Mutations in a nanobody designed against a CYTH domain-containing protein

The target was a CYTH domain-containing protein from unclassified Elusimicrobiota.

Target sequence: MNNFISNDVSLDVLDTESVLEVTSKNVLGFKKRFKFFNAHFEYKNFLGRKRKVYYSLIEKIYYDKNKIKIKLYGKMFAITLCGVENSGENYEKLKKLTGF

Starting nanobody, numbered sequentially along the chain: QVQLQESGGGLVQPGGSLRLSCIASGRIPSEYVVGWFRQVPGKERTFVSGILWLDDSTYYVNSVKGRFTISRDRAKNTVYLQMNSLKPEDTAVYYCAAVNPDTDFRYWGQGTQVTVSS

Folding the sequences together gives this model.
């Protein structure tokens, strides 16, 4: 590769590809995909609208009763990821990625 | 604070009909879904049908589509579930719920038994 180092600059398309994806079920039983990038995560809310949440807006991430919970500043209730395969392992990966 | 009160459960033969009612007290945020979950002993509560408070969009689990109809009376702050062509598999305790689909927060009613048996 003639320009391997310069083209392999760690600007991996700066948050254009997800680093971690987690599938959960919402309270209605529908699958939701959460895509975690270097500085934000994305998901579709119940109304089908894409939401983008920067990690700077996260107050805390915690694990409760096999659910991953993401509490945002200024919100009363946490975004809750239920029914995640290997939820404890994915929780630890999420903490490492986000620095929480 | 939201309080929910169900009524209309009972015993019915297969193929019969029931109408459940849920009266809500308190203000329900527009982003909430209000509707029905059901539970058989030993299992988790599962979604049946709901109506989005914002625009009256309706939602159904596949097993009840075409048989159950959810509706809302805004003047009475009441949600109805018309259950037609009832099957033994529909036997459960039916709970009215007001839920935020993106969080774990929910208000629950006390439940009403529906039994479909000959």

Every structure and binding outcome here came from computation rather than measurement.

The predicted binding outcome for p.Pro101Ser, with the starting design as the baseline, was a loss. In the binder's CDR3, Pro101 had rested against Phe46 in a target loop, whereas the mutant could not be placed on the target reliably. Proline supplies a nonpolar ring and restricts the backbone, and serine may have fallen short on either count.

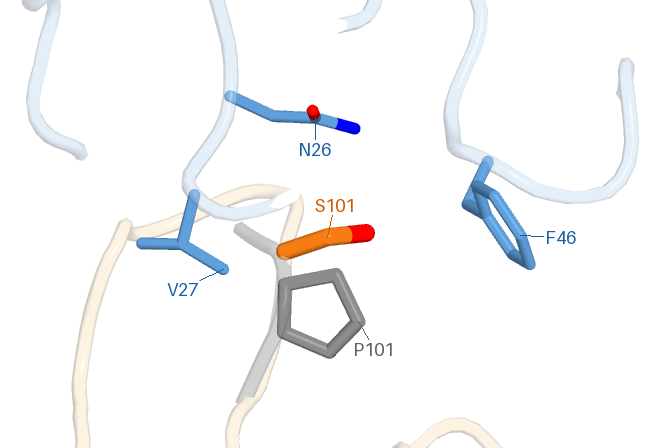
Binder p.Pro101Ser near target Asn26, Val27 and Phe46, with the old side chain gray, the new one orange and target residues blue. Each close-up shows one of several predicted models, with close polar atoms joined by dashes; the discussion ignores those that don't recur across predictions.

One would have expected the p.Arg106Val mutant to bind about as tightly as the baseline. Both side chains at this CDR3 position touched target Val27, but the binder moved. Its Val33, Phe37 and Phe47 found new nonpolar contacts, while its Asp102 lost a salt bridge to target Lys32 and a hydrogen bond to the Phe46 backbone. These changes may have offset one another, and Arg106 stayed.

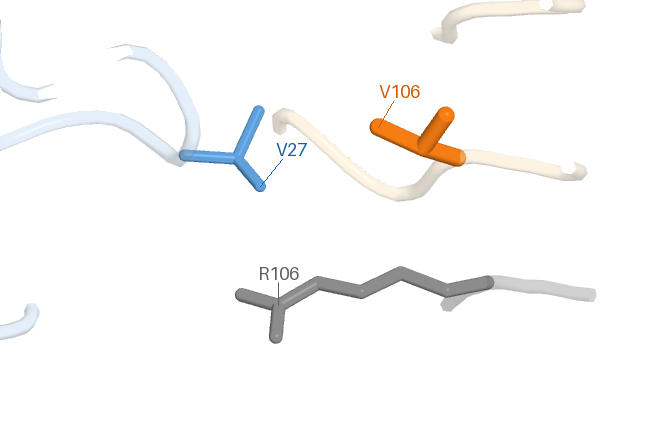
Binder p.Arg106Val beside target Val27.

With p.Phe105Arg, also in CDR3, the binder was predicted to grip the target better. Arginine lay against the target's loop residue Phe77, as phenylalanine had, so the contacts alone did not explain the gain. A positive guanidinium group can interact favorably with an aromatic ring, which was one possible reason. This mutant became the baseline.

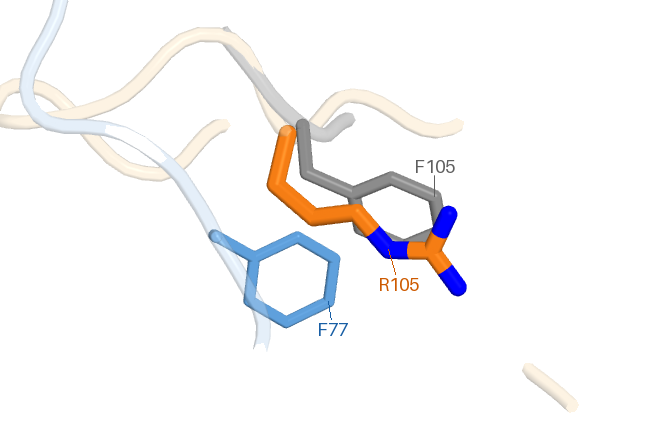
Binder p.Phe105Arg beside target Phe77.

For p.Asp102Thr, the prediction was a large regression from the baseline. In CDR3, Asp102 had formed a salt bridge with target Lys32, touched Asn45 and Phe46, and hydrogen-bonded to the Phe46 backbone. Threonine, neutral and branched, yielded no dependable binding arrangement, suggesting that the carboxylate helped anchor the loop.

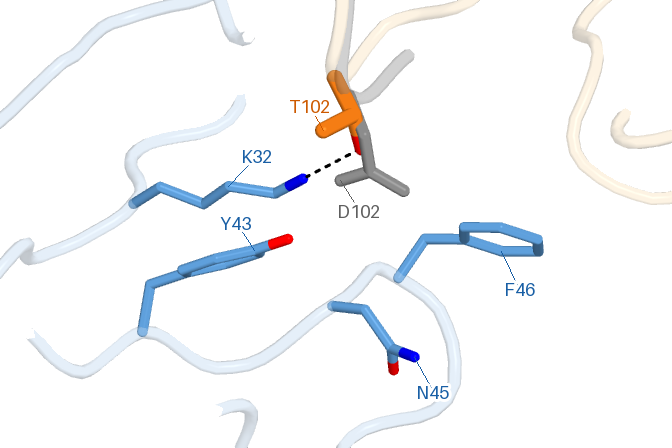
Binder p.Asp102Thr among target Lys32, Tyr43, Asn45 and Phe46.

The computed outcome for p.Tyr59Ser was a large loss of binding against the baseline. Tyr59, in the binder's CDR2, had leaned on target Phe30 and Phe46. With serine, the position of the binder became uncertain. So short a side chain probably could not cover this aromatic patch.

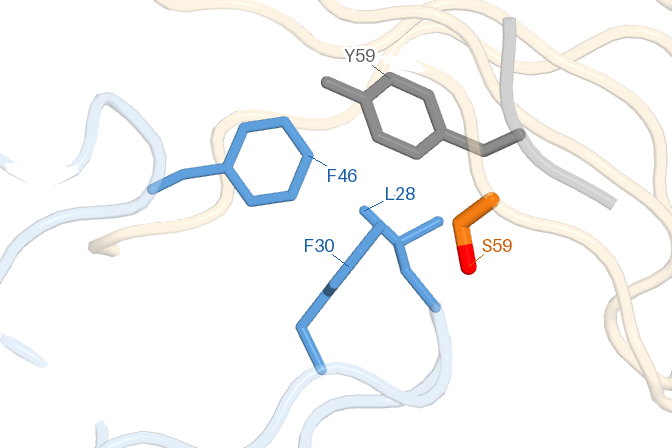
Binder p.Tyr59Ser near target Leu28, Phe30 and Phe46.

The p.Arg106Gln mutant was expected to bind much more tightly than the baseline. Arg106 had touched target Val27 but also sat near the like charge of target Lys67. Neutral glutamine only grazed Val27. New hydrogen bonds joined binder Pro101 to the Val27 backbone and binder Asp104 to the target's Ala78 backbone, although some packing was lost elsewhere.

Relief of repulsion plausibly helped. Yet valine had also removed the charge, on an earlier baseline and without benefit, so glutamine's polarity or shape may have mattered too. The mutation was carried forward.

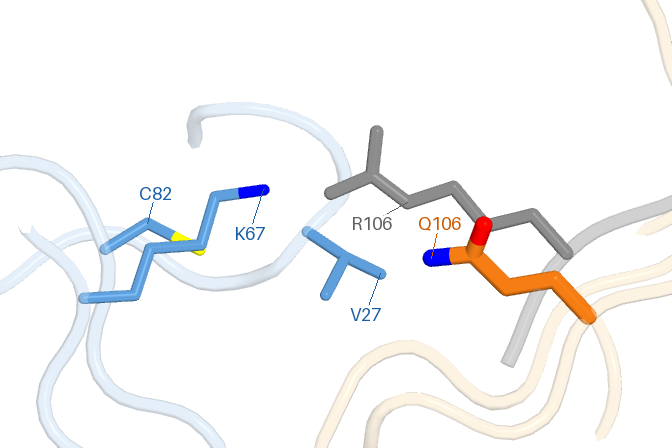
Binder p.Arg106Gln near target Val27, Lys67 and Cys82.

With p.Tyr59Phe, the binder's modelled grip was worse than the baseline's. Tyrosine touched target Phe46 in this baseline, and phenylalanine reached both Phe46 and Phe30, so lost packing was not the explanation. Taken with the serine mutant, this suggested that both the ring and its hydroxyl were useful, although no partner for the hydroxyl was identified.

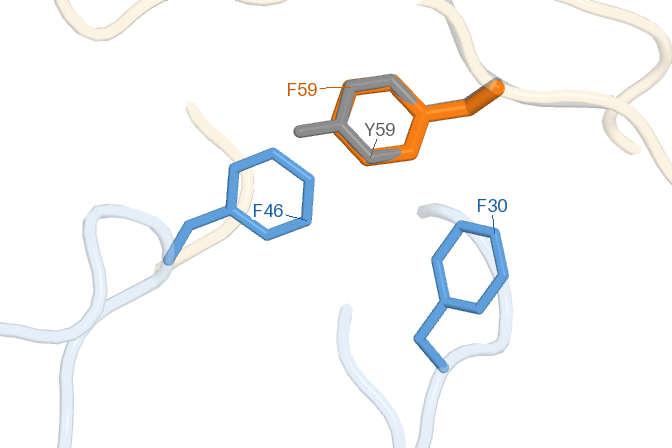
Binder p.Tyr59Phe beside target Phe30 and Phe46.

For p.Thr103Gln in CDR3, the calculation gave a steep regression from the baseline. Threonine had fitted against target Ala78, while the longer glutamine lay against Phe77 instead. On either side, binder Asp102 lost its backbone hydrogen bond with target Thr80, and binder Asp104 lost its hydrogen bonds to Ala78. Compact, beta-branched threonine seemed to keep this stretch aligned with the target backbone.

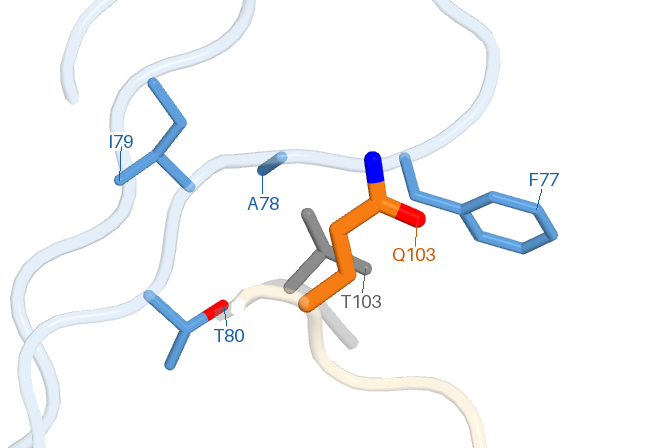
Binder p.Thr103Gln near target Phe77, Ala78, Ile79 and Thr80.

The predicted outcome for p.Tyr32Asp, in the binder's CDR1, was a gain in binding over the baseline. Neither residue made a lasting contact with the target. Elsewhere, the binder's framework residue Phe37 moved from target Leu28 to Val27, and binder Pro101 lost its backbone hydrogen bond to Val27. These changes did not clearly explain the gain. Added negative charge near a lysine-rich target, or altered loop shape, might have contributed. The mutant became the baseline.

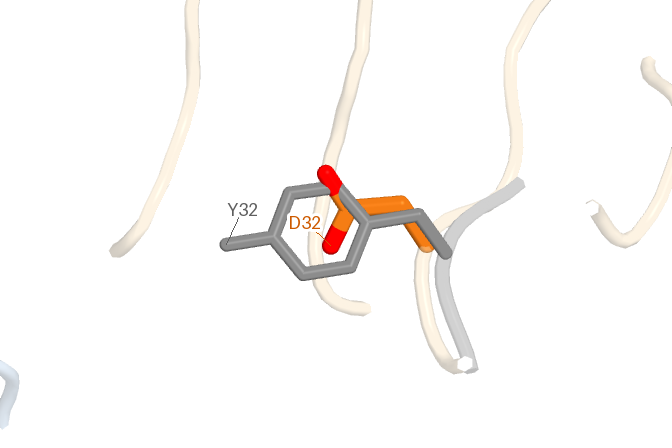
Binder p.Tyr32Asp, with no target residue close enough to draw.

One would have expected the p.Arg105Glu mutant to bind far more weakly than the baseline. Glutamate still touched target Phe77, but the binder settled differently, and its Val33 and Phe47 left target Leu28 while its Phe37 left Val27. New contacts with target Phe46 and Leu47 apparently did not compensate. A negative group is a poor partner for an electron-rich ring face, which could explain why contact alone was insufficient.

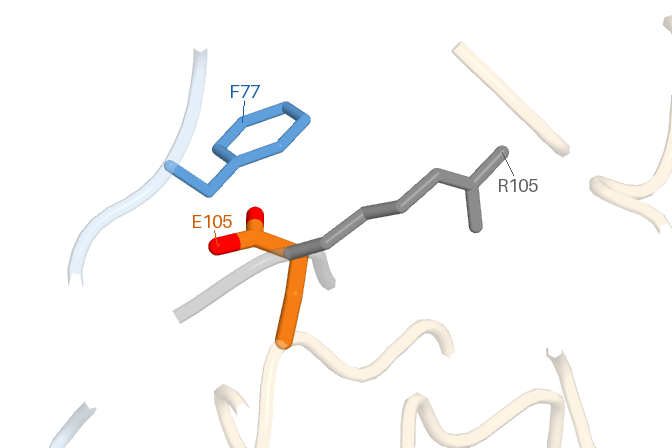
Binder p.Arg105Glu beside target Phe77.

With p.Asp102Leu, the binder was predicted to hold the target much less well than the baseline did. Leucine kept the backbone hydrogen bond with target Thr80 and found nonpolar contacts on Phe34, Tyr43 and Ile79, but gave up the Lys32 salt bridge and the hydrogen bond to Phe46. Binder Asp104 also exchanged target Lys69 for Lys67 and lost its backbone pairing with Ala78. As with threonine, the missing carboxylate was the likely cause.

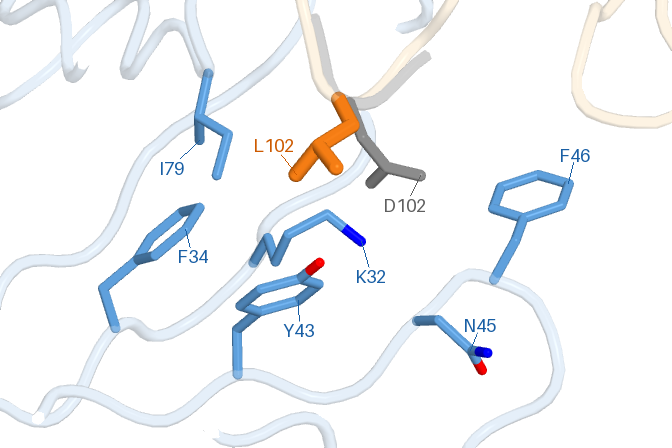
Binder p.Asp102Leu among target Lys32, Phe34, Tyr43, Asn45, Phe46 and Ile79.

For p.Arg105Ser, the computed result was a large step back from the baseline. Unlike arginine, serine kept no consistent contact with target Phe77. The binder shifted, losing the same packing on target Val27 and Leu28 as with glutamate. Across the residues tried, position 105 appeared to need enough reach to meet Phe77, with positive charge preferred and negative charge disfavored.

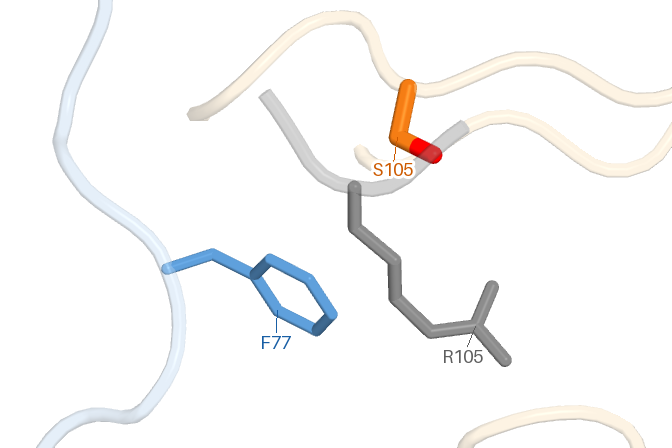
Binder p.Arg105Ser beside target Phe77.

The modelled binding outcome for p.Asn100Gly was a heavy loss against the baseline. Asn100, in CDR3, had only brushed target Val27, and glycine made no regular contact. Nevertheless the binder moved, separating its Val33 from target Leu28, Phe37 from Val27 and Leu52 from Phe46. Such a broad effect suggested that asparagine helped shape the loop, which glycine may have loosened.

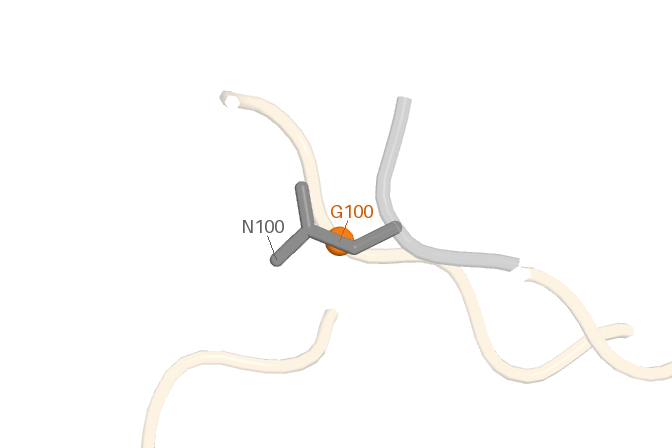
Binder p.Asn100Gly, with no target residue close enough to draw.

The p.Asn100Val mutant was expected to bind more weakly than the baseline. Valine lacked even asparagine's light touch on target Val27. Binder Asp102 gained packing on target Lys32 but lost its contacts with Asn45 and Phe46, including the hydrogen bond. Since valine is far less flexible than glycine, flexibility could not explain both results, and asparagine's polar amide may have supported the loop.

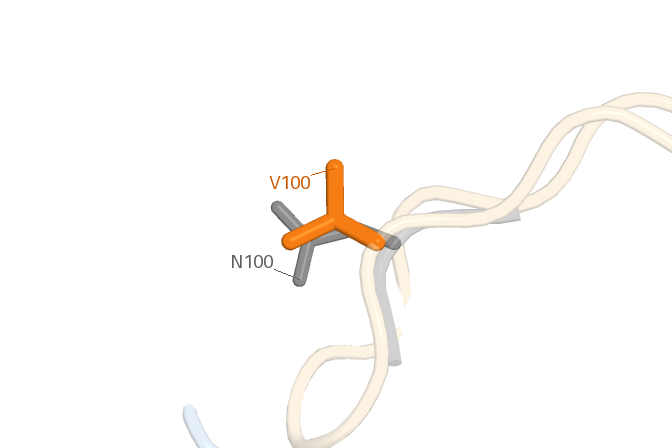
Binder p.Asn100Val, with no target residue close enough to draw.

With p.Pro101Ser, this time in the baseline carrying Asp32, Arg105 and Gln106, the predicted grip was far worse. Proline had nestled against target Asn26, Leu28 and Phe46. Serine retained Phe46 and made a backbone hydrogen bond to target Lys32, but binder Asp102 lost its salt bridge to that lysine and its hydrogen bond to Phe46. A new salt bridge from binder Glu31 to target Arg51 did not offset this. Proline probably both filled the site and positioned its neighbor.

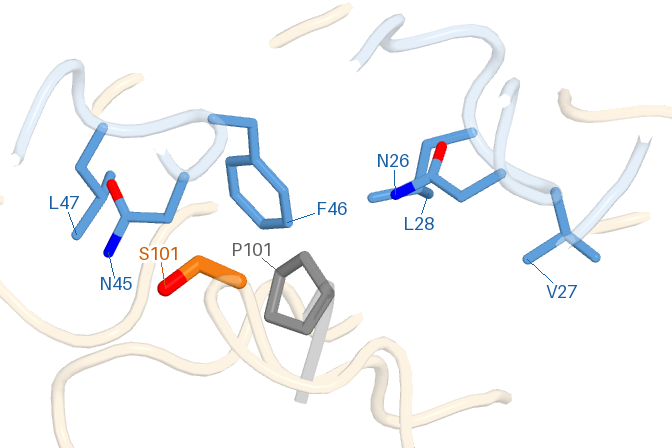
Binder p.Pro101Ser near target Asn26, Val27, Leu28, Asn45, Phe46 and Leu47.

For p.Val99Gln in CDR3, the prediction was a sharp regression from the baseline. Valine had sat against target Val27, whereas glutamine found no stable partner. Binder Phe37 also lost Val27, Pro101 lost target Leu28, and Tyr59 slipped from target Phe46 to Leu28. A long polar side chain appeared ill suited to this nonpolar cluster.

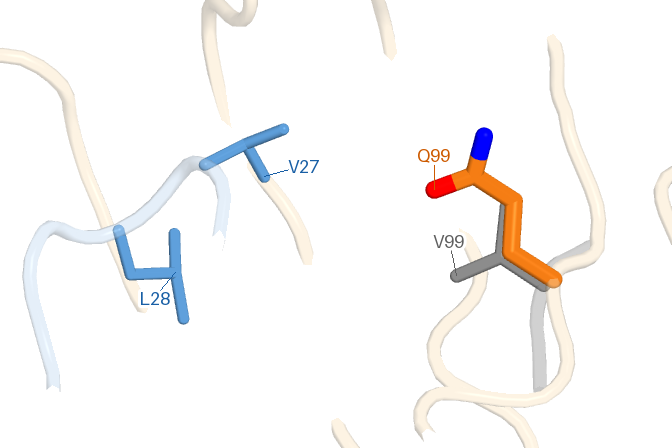
Binder p.Val99Gln near target Val27 and Leu28.

The best design overall carried p.Tyr32Asp, p.Phe105Arg and p.Arg106Gln. It was predicted to bind far better than the starting nanobody, with a confidently modelled interface.

Final sequence: QVQLQESGGGLVQPGGSLRLSCIASGRIPSEDVVGWFRQVPGKERTFVSGILWLDDSTYYVNSVKGRFTISRDRAKNTVYLQMNSLKPEDTAVYYCAAVNPDTDRQYWGQGTQVTVSS

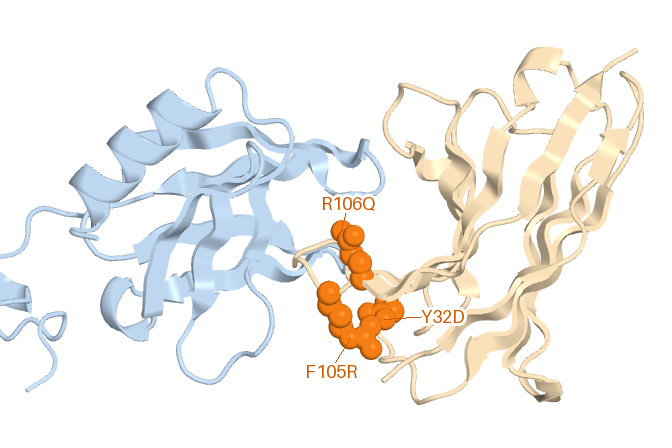
The final complex, with the target pale blue, the binder pale orange and side chains that differ from the start as orange spheres.

The predictions favored a binder that covered the target's Val27, Leu28, Phe30, Phe46 and Leu47 with nonpolar or aromatic side chains. Binder Val33, Phe37, Phe47, Leu52, Leu54, Tyr59, Val99 and Pro101 did this, although only the last three were mutated. Tyrosine was preferred at 59, a compact nonpolar residue at 99 and proline at 101.

They also favored a well-aligned polar stretch in CDR3. Binder Asp102 and Asp104 paired with target Lys32 and Lys69 and hydrogen-bonded along the target backbone at Thr80 and Ala78, with compact Thr103 between them. Position 105 did best with arginine against target Phe77, and 106 with neutral, polar glutamine. Binder Asn100 and Asp32 were favored despite little or no direct contact.

The changes to avoid, by these predictions, were removing the carboxylate at 102, lengthening 103, placing a short or acidic residue at 105, restoring positive charge at 106 near target Lys67, and putting glycine or valine at 100. Polar replacements at 99 and 101 were also disfavored, as was stripping Tyr59 of its ring or hydroxyl.